Client: My target is large ribosomal subunit protein uL6 from Synechococcus sp.: MSRIGRRPIALPAKVEIQIDGQHIAVKGPKGQLSRSLPPLITVQQNAQMLTVSRLNDSRPARQLHGLCRTLVANMVDGVSKGFERRLELVGVGYRAAIQGSKLVLNVGYSHPVEIPFPPGIQIAVEGNNIIVVSGTDKELVGNTAARIRAVRPPEPYKGKGIRYLGEQVRRKAGKSGKAKK

My starting nanobody is: QVQLVETGGGLVQPGGSLRLSCTASGFALDYYGMNWVRQAPGKGLEWLSGIKYFKGTTSYADSVKGRFTISRDNAKNTLYLQMNSLQPDDTAVYFCARDLLSELTGDILFFDYWGQGTQVTVSS

Folding the sequences together gives this model.
Amino acid sequence: MSRIGRRPIALPAKVEIQIDGQHIAVKGPKGQLSRSLPPLITVQQNAQMLTVSRLNDSRPARQLHGLCRTLVANMVDGVSKGFERRLELVGVGYRAAIQGSKLVLNVGYSHPVEIPFPPGIQIAVEGNNIIVVSGTDKELVGNTAARIRAVRPPEPYKGKGIRYLGEQVRRKAGKSGKAKK
Amino acid sequence: QVQLVETGGGLVQPGGSLRLSCTASGFALDYYGMNWVRQAPGKGLEWLSGIKYFKGTTSYADSVKGRFTISRDNAKNTLYLQMNSLQPDDTAVYFCARDLLSELTGDILFFDYWGQGTQVTVSS
């Protein structure tokens, strides 16, 4: 079902779009983004609305239609208001800090883990245990947050590690409770 | 400004080998899925190979499995395609393509940035 792809995308007043064939660029108060769309998908502007359309009803075109509409909507929202993802360090002695343009993680390894900011991403630390990843590109914000979490994913017993803020971490019973059932 | 620049194409005899390179700028290559795609004359796009962000898991189309090898060098921000045992039906324009979403879907070609392509011609 591709009805998500058919819904128009409203352009906020301060967001501009330029469409040149398969290439789209959006500019807004938070910055600018551009992307090329696959050949099966087109974008048209009518007044302050964008419509994402597919060229045919093939299965790839239907799946791409919804995905591309979501991508374009995310570009508009990103340059307008931005995106962020928050992570939490859980564990005694676990901490994060910013050093120049690098995130420095002390999460139980013998040495700190350093993660440089990818272009277009800002990373901040609140209270040495909350990591805030922000930027205009929602997908890059998400991938950056996932990479940070992957440094030390939450373990299932005490939940120690790096988790998304509010993430439910599945717990297993302790040693006396037996893992088998 | 995101750019992808392919090099290494050319004319090669059947059975020969080429290594294609794709140098990325404006983004860190290992934060994205990276892929090789080709377009033979008069044909549509054919996905050949991909390497996932972060873990670097590789995948291949059946038509090239065993002959082509994808790799990347994160220090040089460069993606590679080693092509062996080339045949005339491998003649095509070869593109490097960046992707955030195809790792979620697995079977849909969706790439947000492409290189300009490099021509590979396999003939006697």
């Amino acid at each position: 079902m591709s009805r998500i792809g058919r819904r128009p995308i409203a352009l906020p007043a301060k967001v501009e779009i330029q469409i040149d064939g398969q290439h789209i660029a959006v500019k807004g108060p938070k910055g600018q983004l551009s992307r090329s769309l696959p050949p099966l998908i087109t974008v048209q502007q009518n007044a302050q609305m964008l419509t994402v359309s597919r060229l045919n009803d093939s299965r790839p075109a239907r799946q791409l239609h919804g995905l591309c509409r979501t991508l374009v909507a995310n570009m508009v929202d990103g340059v307008s208001k931005g995106f962020e993802r928050r992570l939490e360090l859980v564990g005694v002695g676990y901490r994060a800090a910013i050093q120049g343009s690098k995130l420095v993680l002390n999460v139980g390894y013998s040495h700190p883990v350093e993660i440089p900011f990818p272009p277009g991403i800002q990373i901040a630390v609140e209270g040495n245990n909350i990591i805030v990843v922000s930027g205009t590109d929602k997908e890059l914000v998400g991938n950056t947050a996932a990479r940070i979490r992957a440094v030390r994913p939450p373990e299932p017993y005490k939940g120690k590690g790096i988790r998304y803020l509010g993430e439910q971490v599945r717990r297993k019973a302790g040693k006396s409770g037996k893992a088998k059932k | 400004q995101v750019q992808l620049v392919e090099t290494g194409g050319g004319l090669v005899q059947p059975g020969g080998s080429l290594r294609l390179s794709c140098t990325a700028s404006g983004f860190a290559l290992d934060y994205y899925g990276m892929n090789w795609v080709r377009q033979a004359p008069g044909k549509g796009l054919e996905w050949l190979s991909g390497i996932k962000y972060f873990k670097g898991t590789t995948s291949y189309a059946d038509s090239v499995k065993g002959r082509f090898t994808i790799s990347r060098d994160n220090a040089k921000n460069t993606l590679y395609l080693q092509m062996n045992s080339l045949q005339p039906d491998d003649t095509a324009v070869y593109f490097c393509a960046r992707d955030l979403l195809s790792e979620l879907t697995g079977d849909i070609l969706f790439f947000d940035y492409w290189g300009q392509g490099t021509q590979v011609t396999v003939s006697s």

Where do they meet?

Consultant: Every structure and outcome here is a model's prediction, with nothing measured, and numbering is sequential along each chain. Binder CDR1 and CDR2 lie against the target helix carrying N143 and R147, where binder D30 forms a salt bridge with R147. In CDR3, F110 covers a hydrophobic patch around target L64, and D112 pairs with target R35.

Client: What is the impact of Y53->W, T57->G and T105->I?

Consultant: Predicted binding strength increases greatly, and this becomes the working design. In CDR2, W53 rests on target N143 as tyrosine does, but offers a broader ring. Binder positions 57 and 105 make no lasting contact. Binder L100 gains packing on target P38, while binder Y32 leaves target L140. The larger ring may help, but the three mutations cannot be separated here.

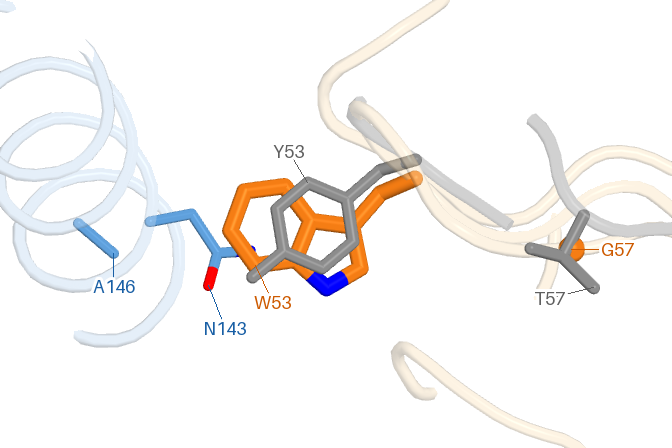
Y53->W and T57->G with target N143 and A146, showing old side chains in gray, new ones in orange and target residues in blue. Throughout, dashed lines are the polar contacts of just the one model drawn; a bond that most other predictions lack is treated as absent in the text.

Client: What happens when the binder carries I105->F?

Consultant: Modelled binding probably deteriorates, though this is uncertain, and I105 stays. Neither side chain at this CDR3 position settles against the target, so direct contacts offer no explanation.

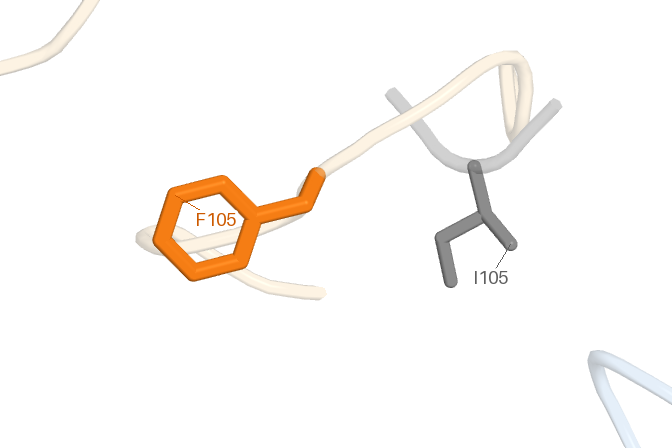
I105->F, with the old binder overlaid on the new pose and no target residue nearby.

Client: Do S102->G and D112->Y improve, impair or maintain binding?

Consultant: They are expected to impair it severely, so both are dropped. In the working design, CDR3's S102 hydrogen-bonds to target E139 and D112 pairs with target R35. Glycine lacks the hydroxyl and tyrosine the charge, so either loss could matter, but the mutant cannot be placed reliably.

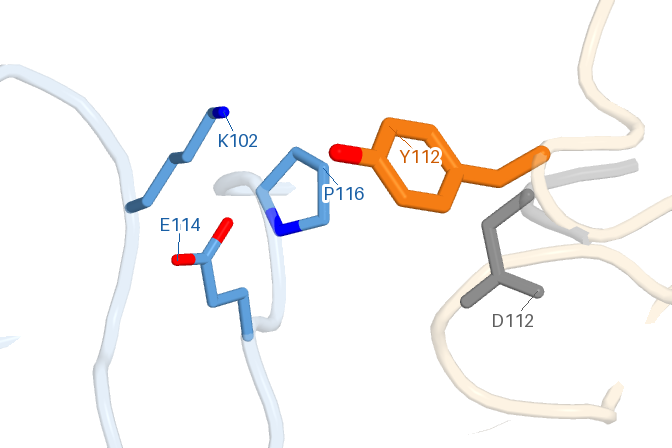
D112->Y with target K102, E114 and P116, the old binder overlaid on the new pose.

Client: How does L104->D affect binding strength?

Consultant: It is predicted to increase, and D104 joins the working design. Neither residue at this CDR3 position holds a target contact, and binder S102 loses a hydrogen bond to target E139, so the contacts leave the gain unexplained.

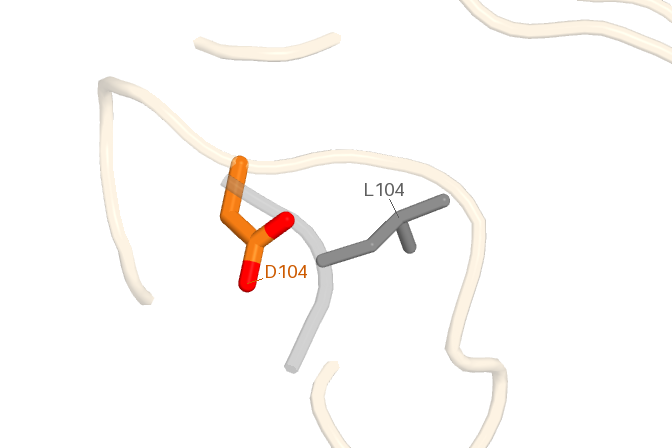
L104->D, with the old binder overlaid on the new pose and no target residue in range.

Client: What happens with D30->E and Y31->F in CDR1?

Consultant: Computed binding deteriorates, so neither is kept. E30 retains the salt bridge to target R147, and F31 covers the same surface as tyrosine, including target P118, L140 and T144. The longer acid or the missing hydroxyl may subtly disturb the fit, since binder F110 also leaves target L67.

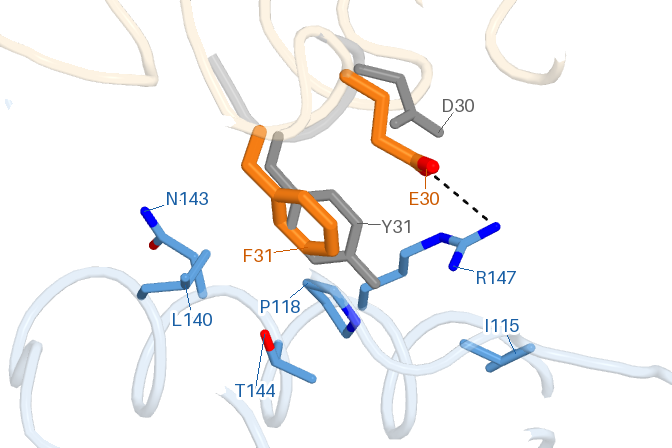
Y31->F and D30->E with target P118, L140, N143, T144 and R147.

Client: What is your estimate for D112->Q?

Consultant: It is expected to impair binding, and D112 stays. Glutamine hydrogen-bonds to the backbone of target S36 but gives up the salt bridge to R35. This lone mutation suggests that the negative charge is worth more than a neutral hydrogen bond.

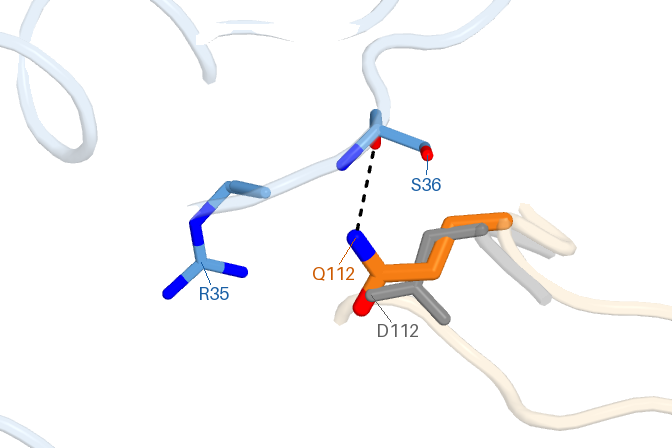
D112->Q with target R35 and S36.

Client: Identify the impact of A28->T, W53->Y and D104->L.

Consultant: Predicted binding strength decreases, and the working design stands. Binder position 28 only grazes target P118 and P119 either way, Y53 adds a hydrogen bond to target N143, and L104 brushes target L67. Two of these mutations undo parts of earlier gains, which may explain the decline.

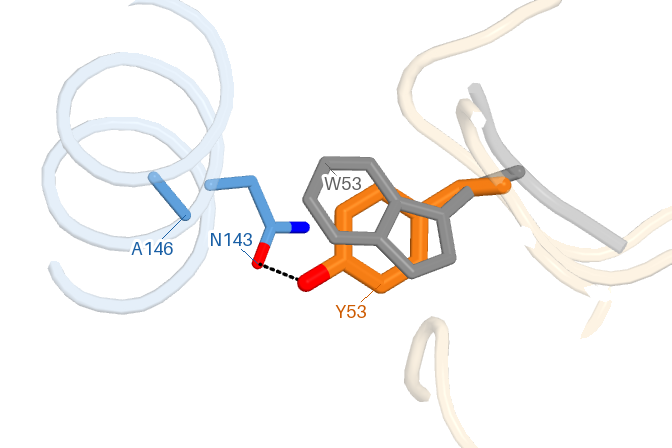
W53->Y with target N143 and A146.

Client: What happens when the binder carries F110->L?

Consultant: Modelled binding deteriorates, so F110 remains. Its ring presses against target L64 and L67, which leucine hardly reaches. Hydrophobicity alone seems insufficient without the ring's size and shape.

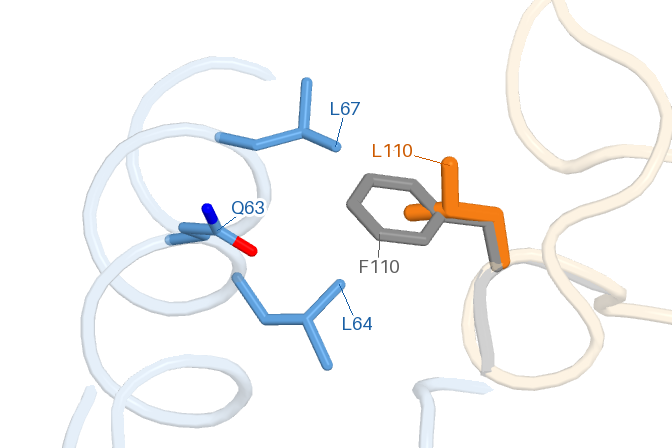
F110->L with target Q63, L64 and L67.

Client: Do D30->E, Y31->F and W53->G improve, impair or maintain binding?

Consultant: They are predicted to impair it greatly, and none is kept. E30 still pairs with target R147, but F31 loses target P118 and T144, and G53 has no side chain to cover N143. The two CDR1 mutations cost less by themselves, which suggests that removing the tryptophan adds to the damage.

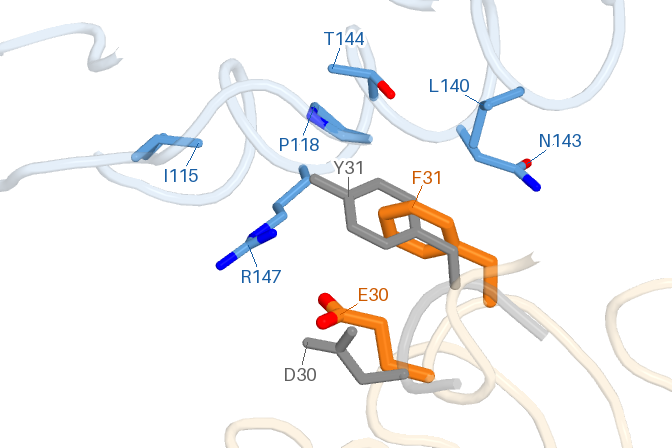
Y31->F and D30->E with target P118, L140, N143, T144 and R147.

Client: What is the impact of Y31->F with W53->L?

Consultant: Computed binding strength decreases, so both are set aside. The binder shifts: F31 trades target L140 for I115, and L53 moves from target N143 to A146 and R147. In CDR3, L101 and L109 lose packing on target L67 and P60. Either mutation could be responsible.

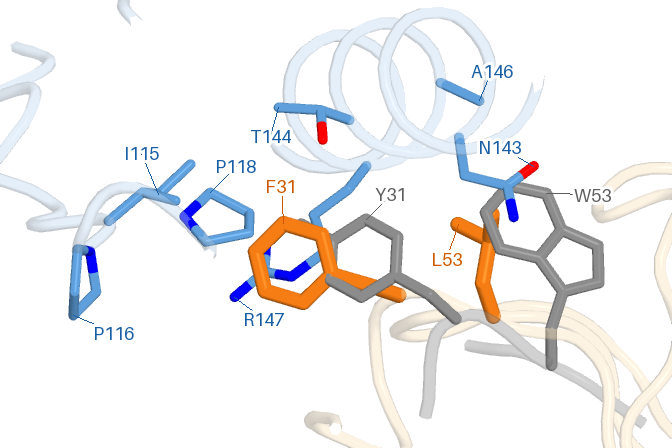
Y31->F and W53->L with target I115, P118, N143, A146 and R147.

Client: What happens with F27->W?

Consultant: Predicted binding stays about level, and F27 is retained. Either ring at this CDR1 position only skims target P119, so the extra bulk appears to have little to work with.

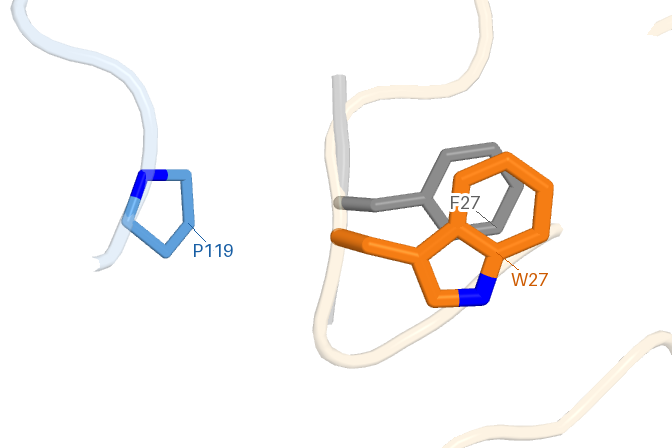
F27->W with target P119.

Client: Estimate the effect of L29->I and D99->S.

Consultant: They are expected to improve binding, and both enter the working design. Neither position, in CDR1 and CDR3 respectively, has a stable target contact before or after. Binder Y113 gains packing on target R35. An indirect effect on loop shape is possible, but the contacts do not establish it.

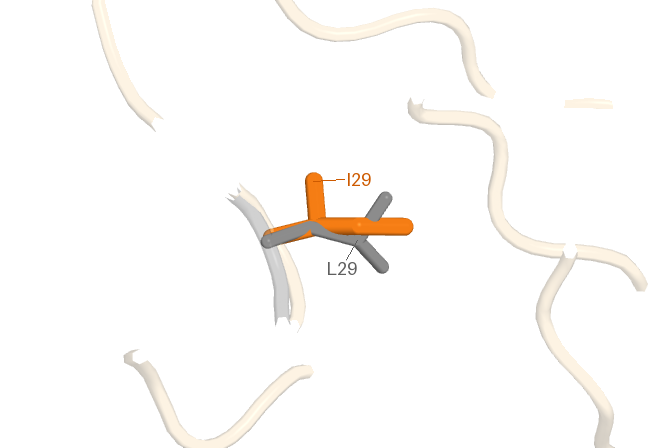
L29->I, with no target residue close enough to show.

Client: How does W53->N affect binding strength?

Consultant: It is predicted to decrease, so W53 stays. The small amide scarcely reaches target N143, where the indole packs, and neighbouring binder F54 loses target A150. A broad surface seems more useful here than a small polar group.

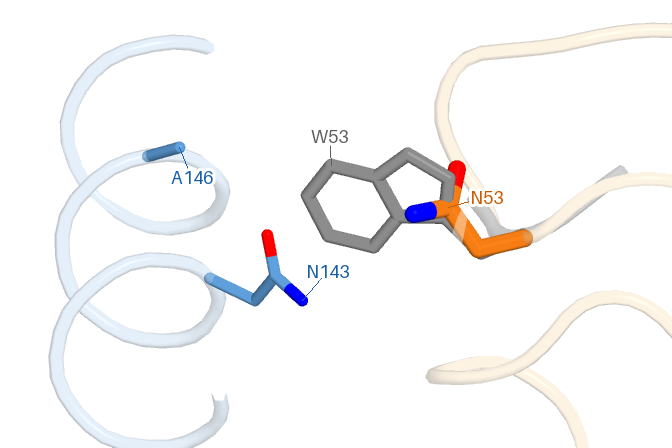
W53->N with target N143 and A146.

Client: And what happens with W53->L alone?

Consultant: Modelled binding deteriorates, and W53 stays again. Leucine still touches target N143, but binder Y31 loses packing on target R147 and binder F54 on target A150. The large, flat indole may help seat the nearby aromatics.

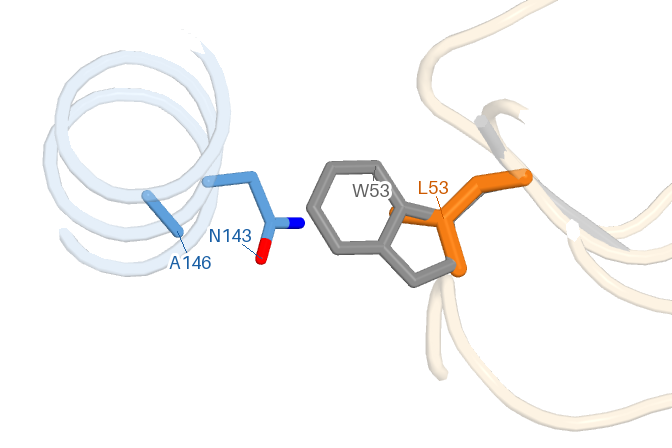
W53->L with target N143 and A146.

Client: Do A28->I, W53->N and F54->V improve, impair or maintain binding?

Consultant: They are expected to impair it sharply, and all are dropped. I28 gains packing on target P118, but N53 and V54 abandon the contacts their aromatic predecessors make with target N143, R147 and A150. Losing both CDR2 rings plausibly loosens the hold on this helix.

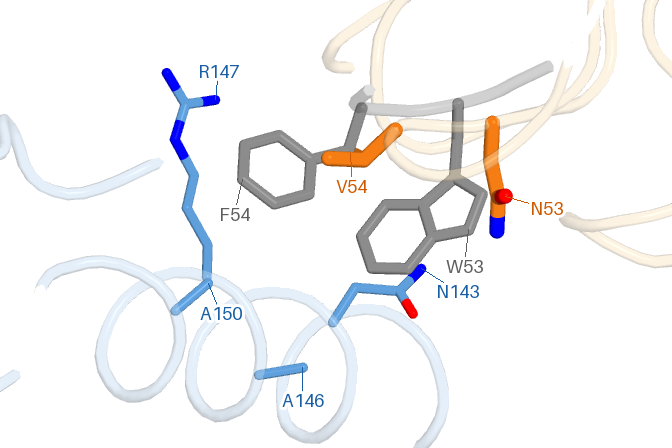
F54->V and W53->N with target N143, A146, R147 and A150.

Client: Identify the impact of W53->D, L100->W and S102->L.

Consultant: Predicted binding strength decreases greatly, so the working design is unchanged. D53 still meets target N143, but the binder shifts. W100 keeps target L71 while trading P38 and L67 for C68, and L102 replaces a hydrogen bond to target N143 with packing. Crowding in CDR3 and the lost CDR2 ring could both contribute.

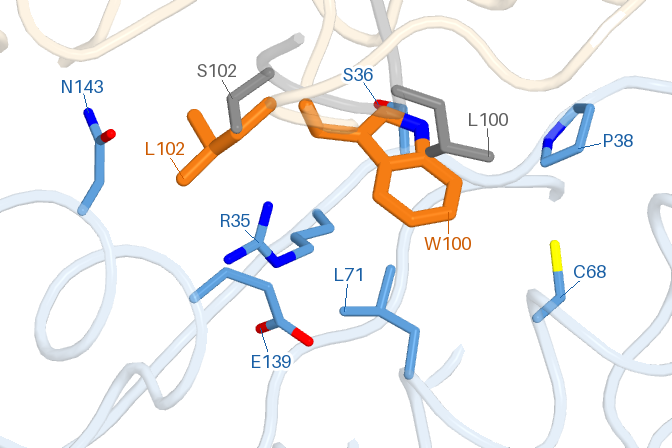
L100->W and S102->L with target P38, C68, L71, E139 and N143.

Client: What happens with D104->L, I105->T and D107->N?

Consultant: Computed binding stays roughly level, and none is adopted. These CDR3 positions lack persistent target contacts in either form. Undoing L104->D has no clear cost in this combination, so its benefit may depend on context.

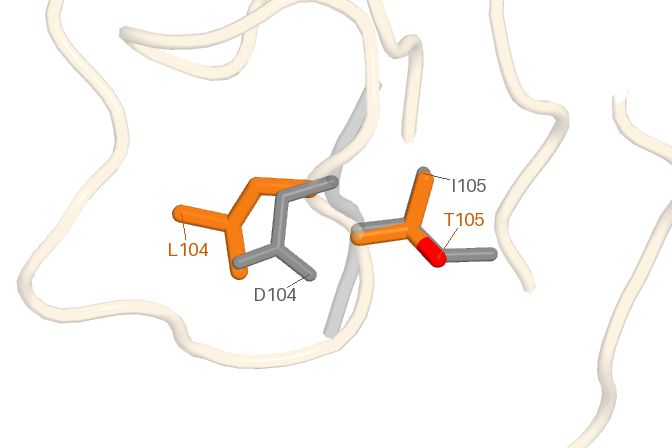
D104->L and I105->T, with no target residue nearby.

Client: What is your estimate for F110->Y?

Consultant: It is predicted to impair binding severely, so F110 stays. Phenylalanine lies against target P60, Q63, L64 and L67. Of these, tyrosine keeps only L64, and it hydrogen-bonds to the backbone of target S36 and L37. Binder L100 also loses target P38 and L67. The hydroxyl seems to draw the ring out of its largely hydrophobic seat.

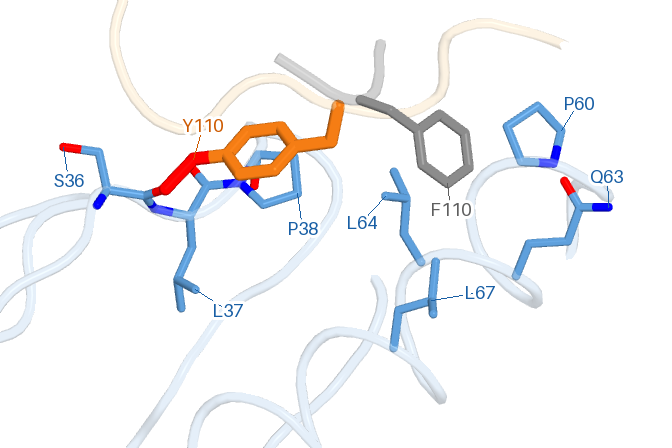
F110->Y with target S36, L37, P38, P60, Q63, L64 and L67.

Client: Which design is best overall?

Consultant: The one carrying L29->I, Y53->W, T57->G, D99->S, L104->D and T105->I, which is predicted to bind far better than the start: QVQLVETGGGLVQPGGSLRLSCTASGFAIDYYGMNWVRQAPGKGLEWLSGIKWFKGGTSYADSVKGRFTISRDNAKNTLYLQMNSLQPDDTAVYFCARSLLSEDIGDILFFDYWGQGTQVTVSS

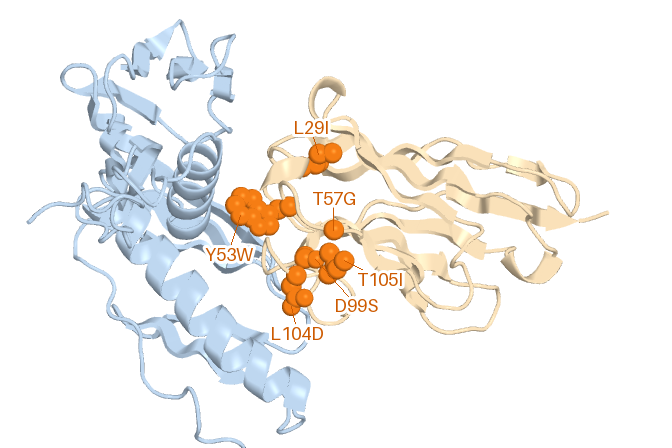
The final complex, with the target pale blue, the binder pale orange and side chains that differ from the start as orange spheres.

Client: What does this target want from a binder?

Consultant: Along the target helix bearing N143 and R147, the predictions favor aromatics at binder positions 31, 53 and 54, with D30 supplying a salt bridge. The case for W53 is clearest, because D30, Y31 and F54 change only in combinations. In CDR3, they favor F110 and, less certainly, L100 on the hydrophobic patch around target L67, plus a negative charge at binder position 112 facing target R35. They argue against shrinking binder W53, neutralizing D112, or giving F110 either a smaller side chain or a hydroxyl.